# Shaping a nanobody against a chemotaxis methylesterase

Target, the chemotaxis response regulator protein-glutamate methylesterase from Nitrospirota: MPVPRVLVGDSSKAMLAFLEILLESQFDVVGALTDGEGLVAVAKEQAPDLVVLDFSLSFLDGLAIARRLQEARPDCKVVFFTSHEDFAYAHAAFDVGAKGYLVKQLTVDLGHYLGRVLGGERVCCPESLWDQIQRERGQ

Starting nanobody: QLQLVESGGGLVQAGGSMRLSCAASGSISDLVMGWHRQAPGKQRELVAAILFGLTSYDDSVKGRFTISRDNTKNTVYLQMNSLKVEDTAVYYCARSLSTNPANNYWGQGTQVTVSS

The predicted pose of the binder on its target:
Amino acid sequence: MPVPRVLVGDSSKAMLAFLEILLESQFDVVGALTDGEGLVAVAKEQAPDLVVLDFSLSFLDGLAIARRLQEARPDCKVVFFTSHEDFAYAHAAFDVGAKGYLVKQLTVDLGHYLGRVLGGERVCCPESLWDQIQRERGQ
Amino acid sequence: QLQLVESGGGLVQAGGSMRLSCAASGSISDLVMGWHRQAPGKQRELVAAILFGLTSYDDSVKGRFTISRDNTKNTVYLQMNSLKVEDTAVYYCARSLSTNPANNYWGQGTQVTVSS
């Protein structure tokens, strides 16, 4: 079975270098970019299974990039990996079709969360944020 | 300029344990921090890295070494257990995962010598 293919986007080059090292044992990291326009272009070209995206990537907000990724590659699963522990941001992320919202400071095992997304789950860290989203959706 | 000072190295017998410390002159809470090592005649290699609660290790040290940090003390640690002669090296703390020694992101290093 082929190794899952992941594209990562973050405004910090140090974060991108770390993500490449962190994920290389489980994933094929097909690109690591600081530029949102470039990220969409590479996703079109490389057809990754996952895009791991910082919410505040470059000048454009991550929601705009996620919408464009969904339009260009509806089969690609988008997971936010971000410092923003804000209900409004997490809620908006799932509204645009993201499969995950993971707060960097609280995420212990990123690869495990990405595996669950590939298995068809939606994931959120912290769980209290997920619980709040479910309540607001009339659950 | 973030300054990094390694300490805790020395001589230890194979099978023994040792803890290295890296004191930073400023906050490291948002930084990717790493431990590297360089054995005589070898290239400098990344041993372990940490960012928040996420850690990554070279295969040669997995299960034996643990990287951790104390953000209130601006200090990164490397706990080394079950030491082997091949772990003998100068160990460097860095705020970069680059192995380029010309960068200003390195500490001075601390010697670890493992005897049989």

The site centres on a largely hydrophobic helical face of the target, formed by Ala14, Met15, Ala17, Phe18, Ile21 and Leu22, with Lys104, Gln105 and Val108 alongside. All structures and effects on binding are computed rather than measured, so they may be mistaken.

Numbering is sequential along each chain, and edits are always in the nanobody. Each mutant is built on and compared with the reference, the best design so far.

## CDR1 and CDR2 around target Phe18

Q: What does Val32Lys/Leu51Tyr do?

A: Predicted affinity decreases. In the reference, binder Val32 (CDR1) and Leu51 (CDR2) together cover target Ala14, Met15 and Phe18, whereas the mutant cannot be placed reliably. A charge and a bulky ring may suit this nonpolar patch poorly.

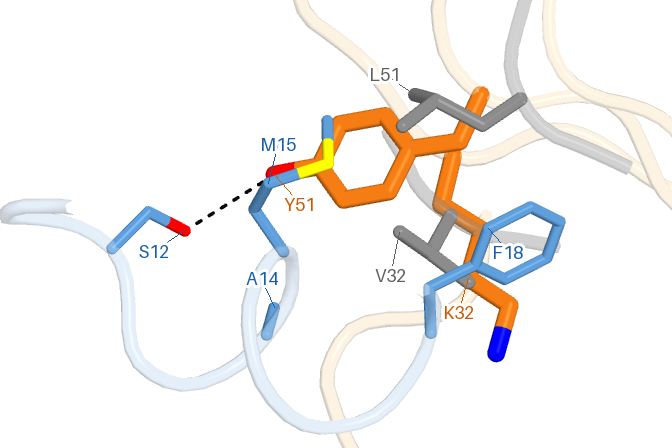
Val32Lys/Leu51Tyr near target Ala14, Met15 and Phe18, with old side chains gray, new ones orange and target residues blue. These views use one predicted model apiece and draw its polar contacts as dashes; the description keeps to bonds found in a majority of the models.

Q: How does Leu51Val/Phe52Leu fare?

A: It decreases predicted affinity, and its pose is uncertain. Smaller side chains may fall short of target Met15 and Phe18 at binder position 51, and of target Lys104 and Gln105 at position 52.

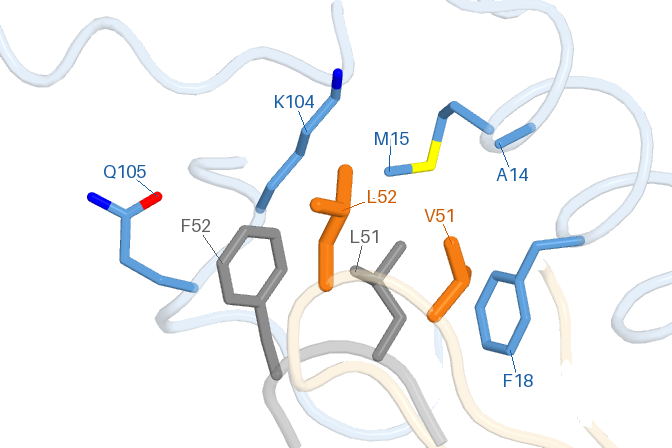
Leu51Val/Phe52Leu near target Met15, Phe18, Lys104 and Gln105.

Q: What about Leu54Val/Thr55Ile, further along CDR2?

A: Predicted affinity decreases, with no dependable pose. Binder Leu54 rests against target Phe18, Leu22 and Val108, while Thr55 only grazes the helix. Valine may be too short to span that patch.

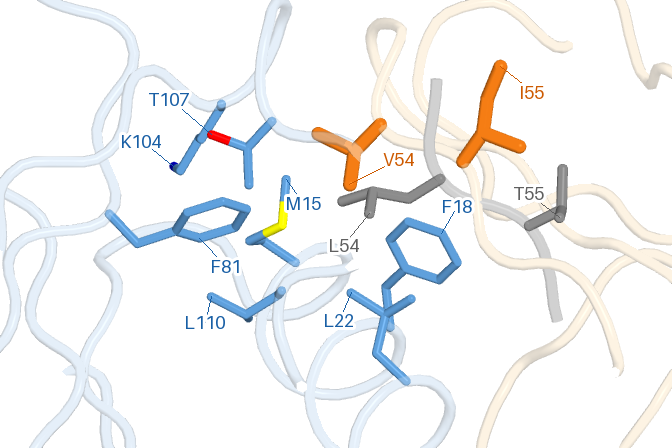
Leu54Val/Thr55Ile near target Phe18 and Leu22.

Q: What follows from Ala49Asp/Ser56Thr?

A: A decrease in predicted affinity follows. Binder Ala49 lies against target Phe18, and binder Ser56 brushes target Ile21 and Leu22. The mutant's placement is unclear, but burying a carboxylate against an aromatic ring is probably costly.

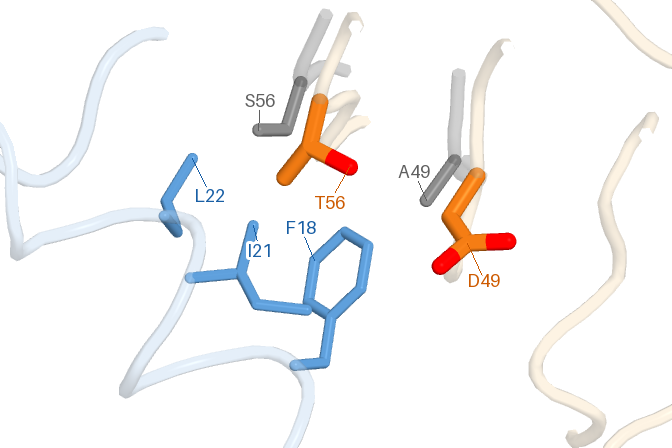
Ala49Asp/Ser56Thr near target Phe18, Ile21 and Leu22.

## CDR3 along the helix

Q: What happens with Leu97Ile/Thr99Ser?

A: Predicted affinity increases, and this mutant becomes the reference. Binder residue 97 keeps its contact with target Ala17 and trades Phe18 for Ile21, while binder residue 99 has no consistent contact before or after. Isoleucine's branching may suit this pose, though neither edit is tested alone.

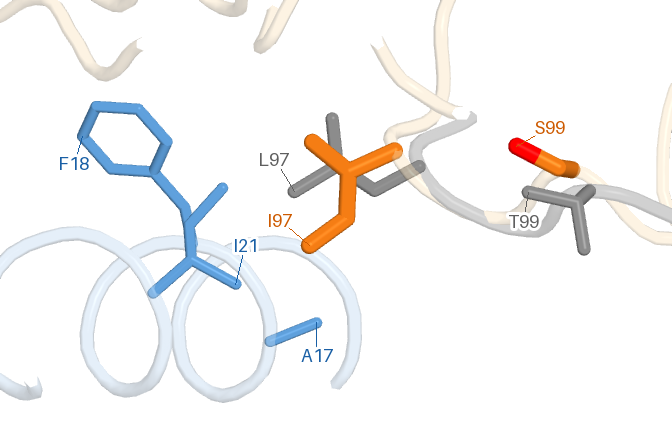
Leu97Ile/Thr99Ser near target Ala17, Phe18 and Ile21.

## The CDR2 face and its neighbours

Q: What is the effect of Ala49Tyr/Leu54Phe?

A: Predicted affinity decreases sharply, and no reliable pose emerges. Both original residues touch target Phe18, so two added rings may overcrowd it.

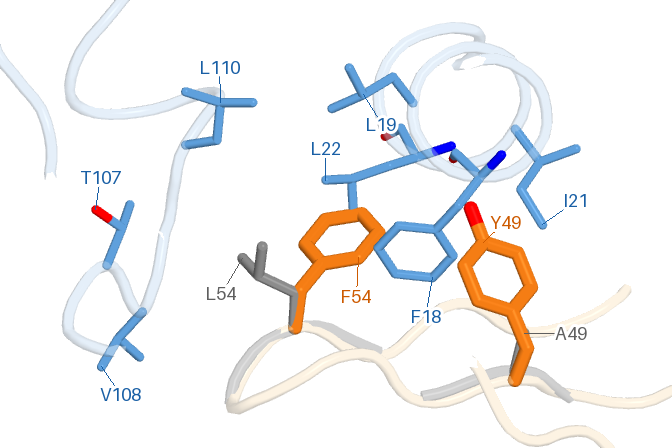
Ala49Tyr/Leu54Phe laid onto the reference pose, near target Phe18, Ile21 and Leu22.

Q: And Leu51Glu/Phe52Tyr?

A: The decrease in predicted affinity is large. Glutamate brings charge where leucine covers target Met15 and Phe18, and tyrosine adds a hydroxyl near target Lys104 and Gln105. Stripping water from the charge may be the problem, but the new contacts are uncertain.

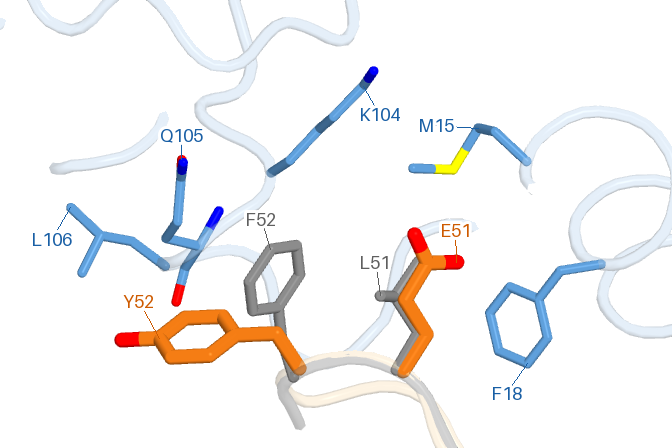
Leu51Glu/Phe52Tyr laid onto the reference pose, near target Met15, Phe18 and Lys104.

Q: How does Leu51Tyr/Thr55Trp compare?

A: Its predicted affinity decreases. Binder Tyr51 keeps leucine's contacts, adds target Ala14 and hydrogen-bonds to target Ser12, while binder Trp55 only skims the helix. The pose moves, however: binder Ala49 leaves target Phe18, and binder Leu54 exchanges target Leu22 and Val108 for Met15. These losses may outweigh the local gains.

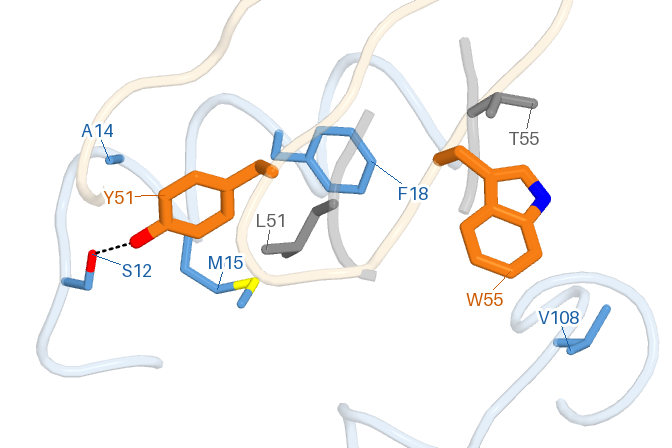
Leu51Tyr/Thr55Trp near target Ser12, Ala14, Met15 and Phe18.

Q: What comes of Val32Met/Leu51Val?

A: Predicted affinity decreases. Both positions retain target Phe18; the methionine swaps target Ala14 for Ala17 and Ile21, and the valine picks up Ala14. The nanobody shifts, its Phe52 leaving target Lys104 and Gln105 for Met15, and its Leu54 leaving target Leu22 for Lys104. This mixed exchange offers no clear explanation.

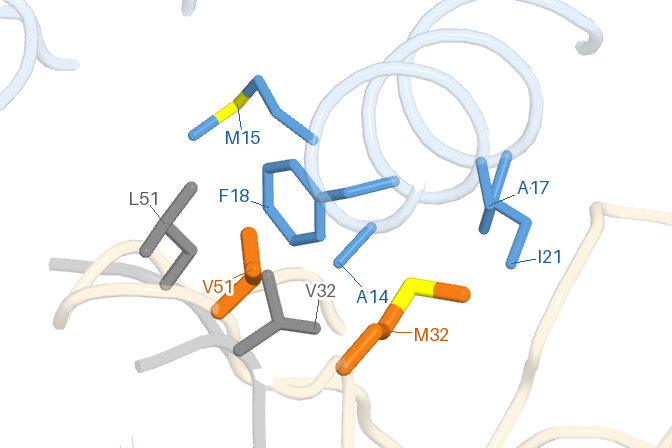
Val32Met/Leu51Val near target Ala14, Ala17, Phe18 and Ile21.

Q: What does Phe52Val/Leu54Phe do?

A: It decreases predicted affinity and leaves the pose unresolved. Valine offers less surface to target Lys104 and Gln105, and a rigid ring may fit less well than leucine among target Phe18, Leu22 and Val108.

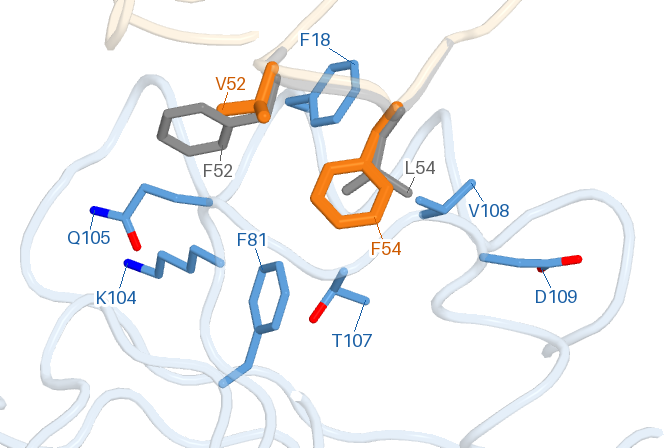
Phe52Val/Leu54Phe laid onto the reference pose, near target Phe18, Lys104 and Val108.

Q: What about Leu54Ile/Thr55Ile?

A: Predicted affinity decreases, without a trustworthy pose. Isoleucine matches leucine in size, so shape may matter against target Phe18, Leu22 and Val108. The edit at binder Thr55, which lightly touches target Leu22, could also contribute.

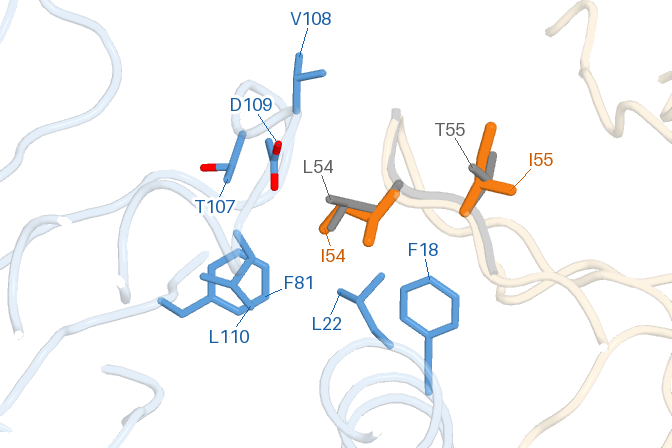
Leu54Ile/Thr55Ile laid onto the reference pose, near target Phe18, Leu22 and Val108.

Q: How does Gly53Gln/Leu54Val fare?

A: Predicted affinity decreases steeply, and the mutant's placement is uncertain. Binder Gly53 only grazes target Val108, but glycine permits turns that other residues resist. Replacing it may strain CDR2 just as valine shortens the reach toward target Phe18 and Leu22.

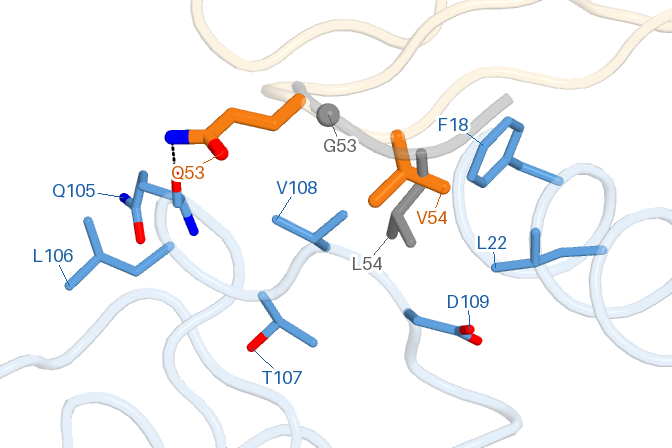
Gly53Gln/Leu54Val near target Phe18, Leu22 and Val108.

## CDR2 and CDR3 together

Q: What happens with Leu54Asn/Ile97Tyr?

A: A large decrease in predicted affinity results, with no clear pose. Asparagine puts a polar amide where leucine meets target Phe18, Leu22 and Val108, and tyrosine may be too bulky beside target Ala17 and Ile21.

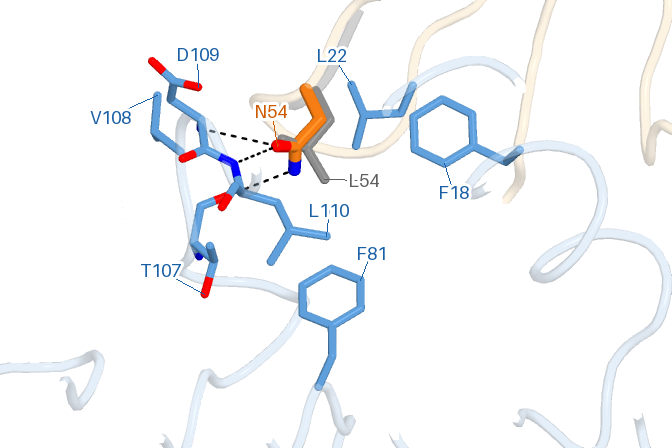
Leu54Asn near target Phe18, Leu22 and Val108.

Q: And with Phe52Asp/Ile97Leu?

A: Predicted affinity increases, making this the reference. Binder Asp52 gives up the ring's contacts with target Lys104 and Gln105, and the restored Leu97 only brushes target Ala17. In a shifted pose, binder Leu51, Leu54 and Ser56 gain target Ala14, Met15 and Phe18, respectively. Binder Ala49 loses target Phe18, and binder Leu54 loses target Leu22 and Val108. The same losses accompany Leu51Tyr/Thr55Trp, so contacts alone do not explain the result.

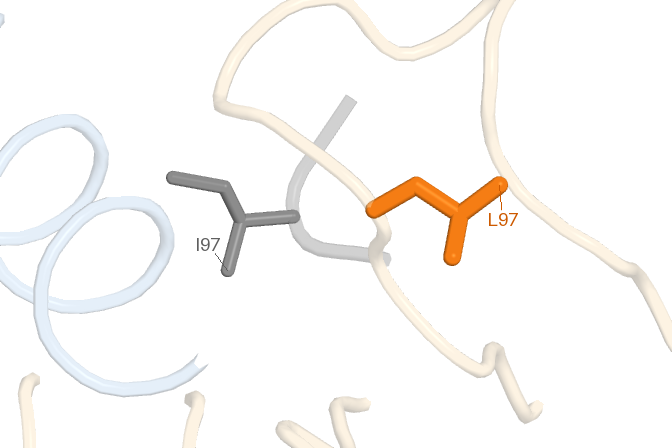
Ile97Leu with the previous binder laid onto the new pose, and no target residue near enough to draw.

Q: What is the effect of Thr55Ile/Ser56Lys?

A: The pair increases predicted affinity and is carried forward. Binder residue 55 stays marginal, and Lys56 lies against target Phe18 and Leu22, as serine does. Lysine's long hydrocarbon stem may cover them more fully while its charge stays in water, though either edit could be responsible.

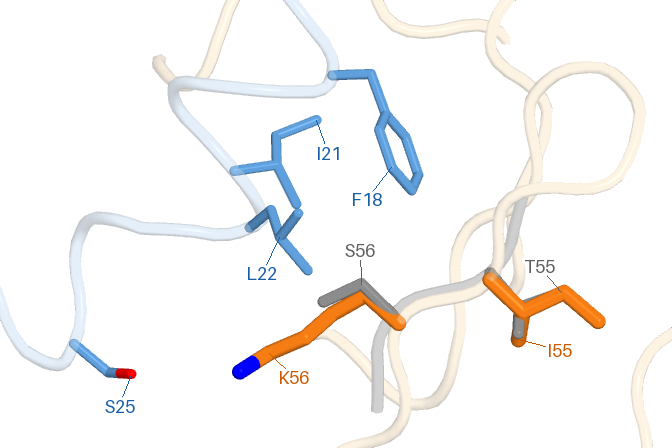
Thr55Ile/Ser56Lys near target Phe18, Ile21, Leu22 and Ser25.

Q: How does Ser98Leu/Ser99Asn compare?

A: Predicted affinity is essentially unchanged, so the reference stays. Binder Leu98 settles against target Leu16, Ala17 and Glu20, where serine makes only glancing contact with the helix, and binder Ala49 gains target Phe18 and Ile21. However, the reference's Ser99 now hydrogen-bonds to target Glu20 and rests against Glu20 and Ile21, whereas Asn99 makes only a backbone hydrogen bond to that glutamate. Gains and losses may cancel.

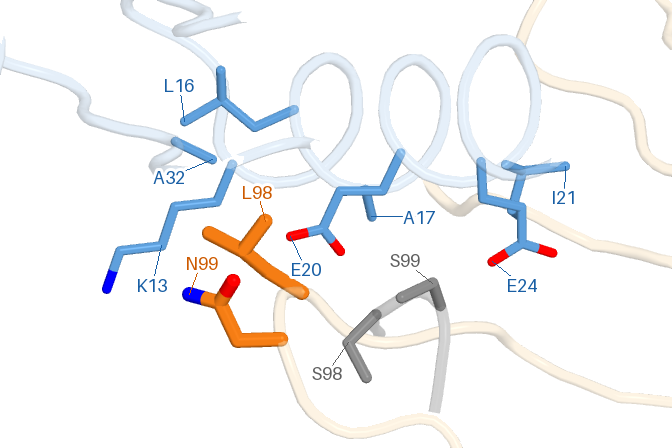
Ser98Leu/Ser99Asn near target Leu16, Ala17, Glu20 and Ile21.

## CDR1 and CDR2 beside target Ala14

Q: What does Asp30Gly/Leu51Phe do?

A: Predicted affinity decreases. Binder residue 30 still grazes target Ala14, and phenylalanine meets target Ala14, Met15 and Phe18 just as leucine does. The unchanged contacts leave the cause open.

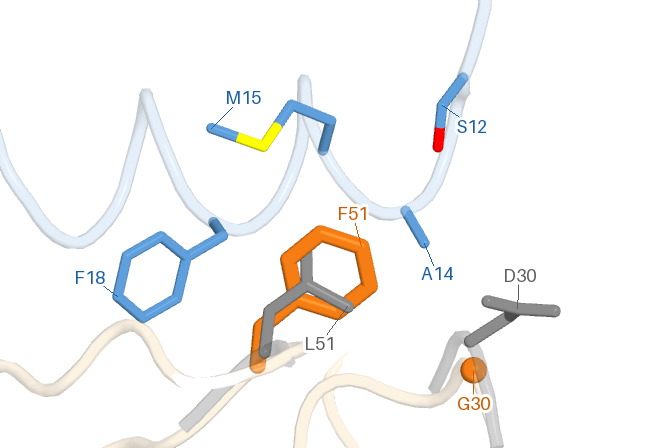
Asp30Gly/Leu51Phe near target Ala14, Met15 and Phe18.

## The whole interface

The best design carries Phe52Asp/Thr55Ile/Ser56Lys/Thr99Ser relative to the start: QLQLVESGGGLVQAGGSMRLSCAASGSISDLVMGWHRQAPGKQRELVAAILDGLIKYDDSVKGRFTISRDNTKNTVYLQMNSLKVEDTAVYYCARSLSSNPANNYWGQGTQVTVSS

Its predicted affinity is far higher than the starting nanobody's, and its interface is modelled with moderate confidence.

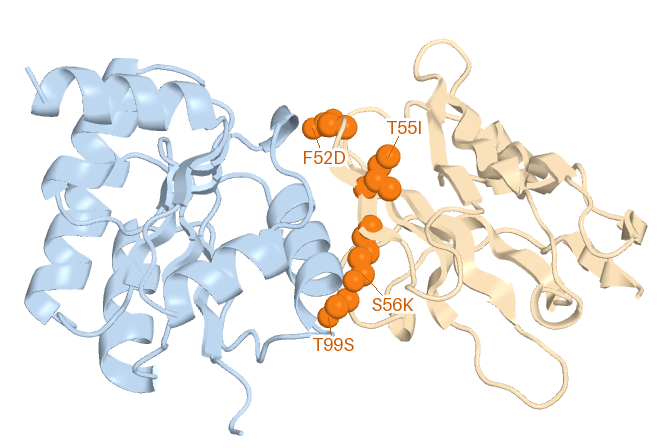
The final complex, with the target pale blue, the binder pale orange and side chains that differ from the start as orange spheres.

The predictions favor a binder that surrounds target Phe18 with aliphatic surface. Binder Val32 covers target Ala14 and Phe18, binder Leu51 covers those and Met15, and binder Leu54 meets target Met15, Phe18 and Lys104. The long side chain of binder Lys56 lies across target Phe18 and Leu22, while small, polar Ser99 in CDR3 hydrogen-bonds to target Glu20. Binder position 52 needs no aromatic ring.

Because edits come in pairs, rules for single positions remain inferences. Still, every mutant that replaces binder Leu51 or Leu54 has lower predicted affinity, even with similar hydrophobic substitutes. The predictions favor keeping both leucines and the neighbouring Gly53, and avoiding charge or extra bulk at binder positions 32 and 49.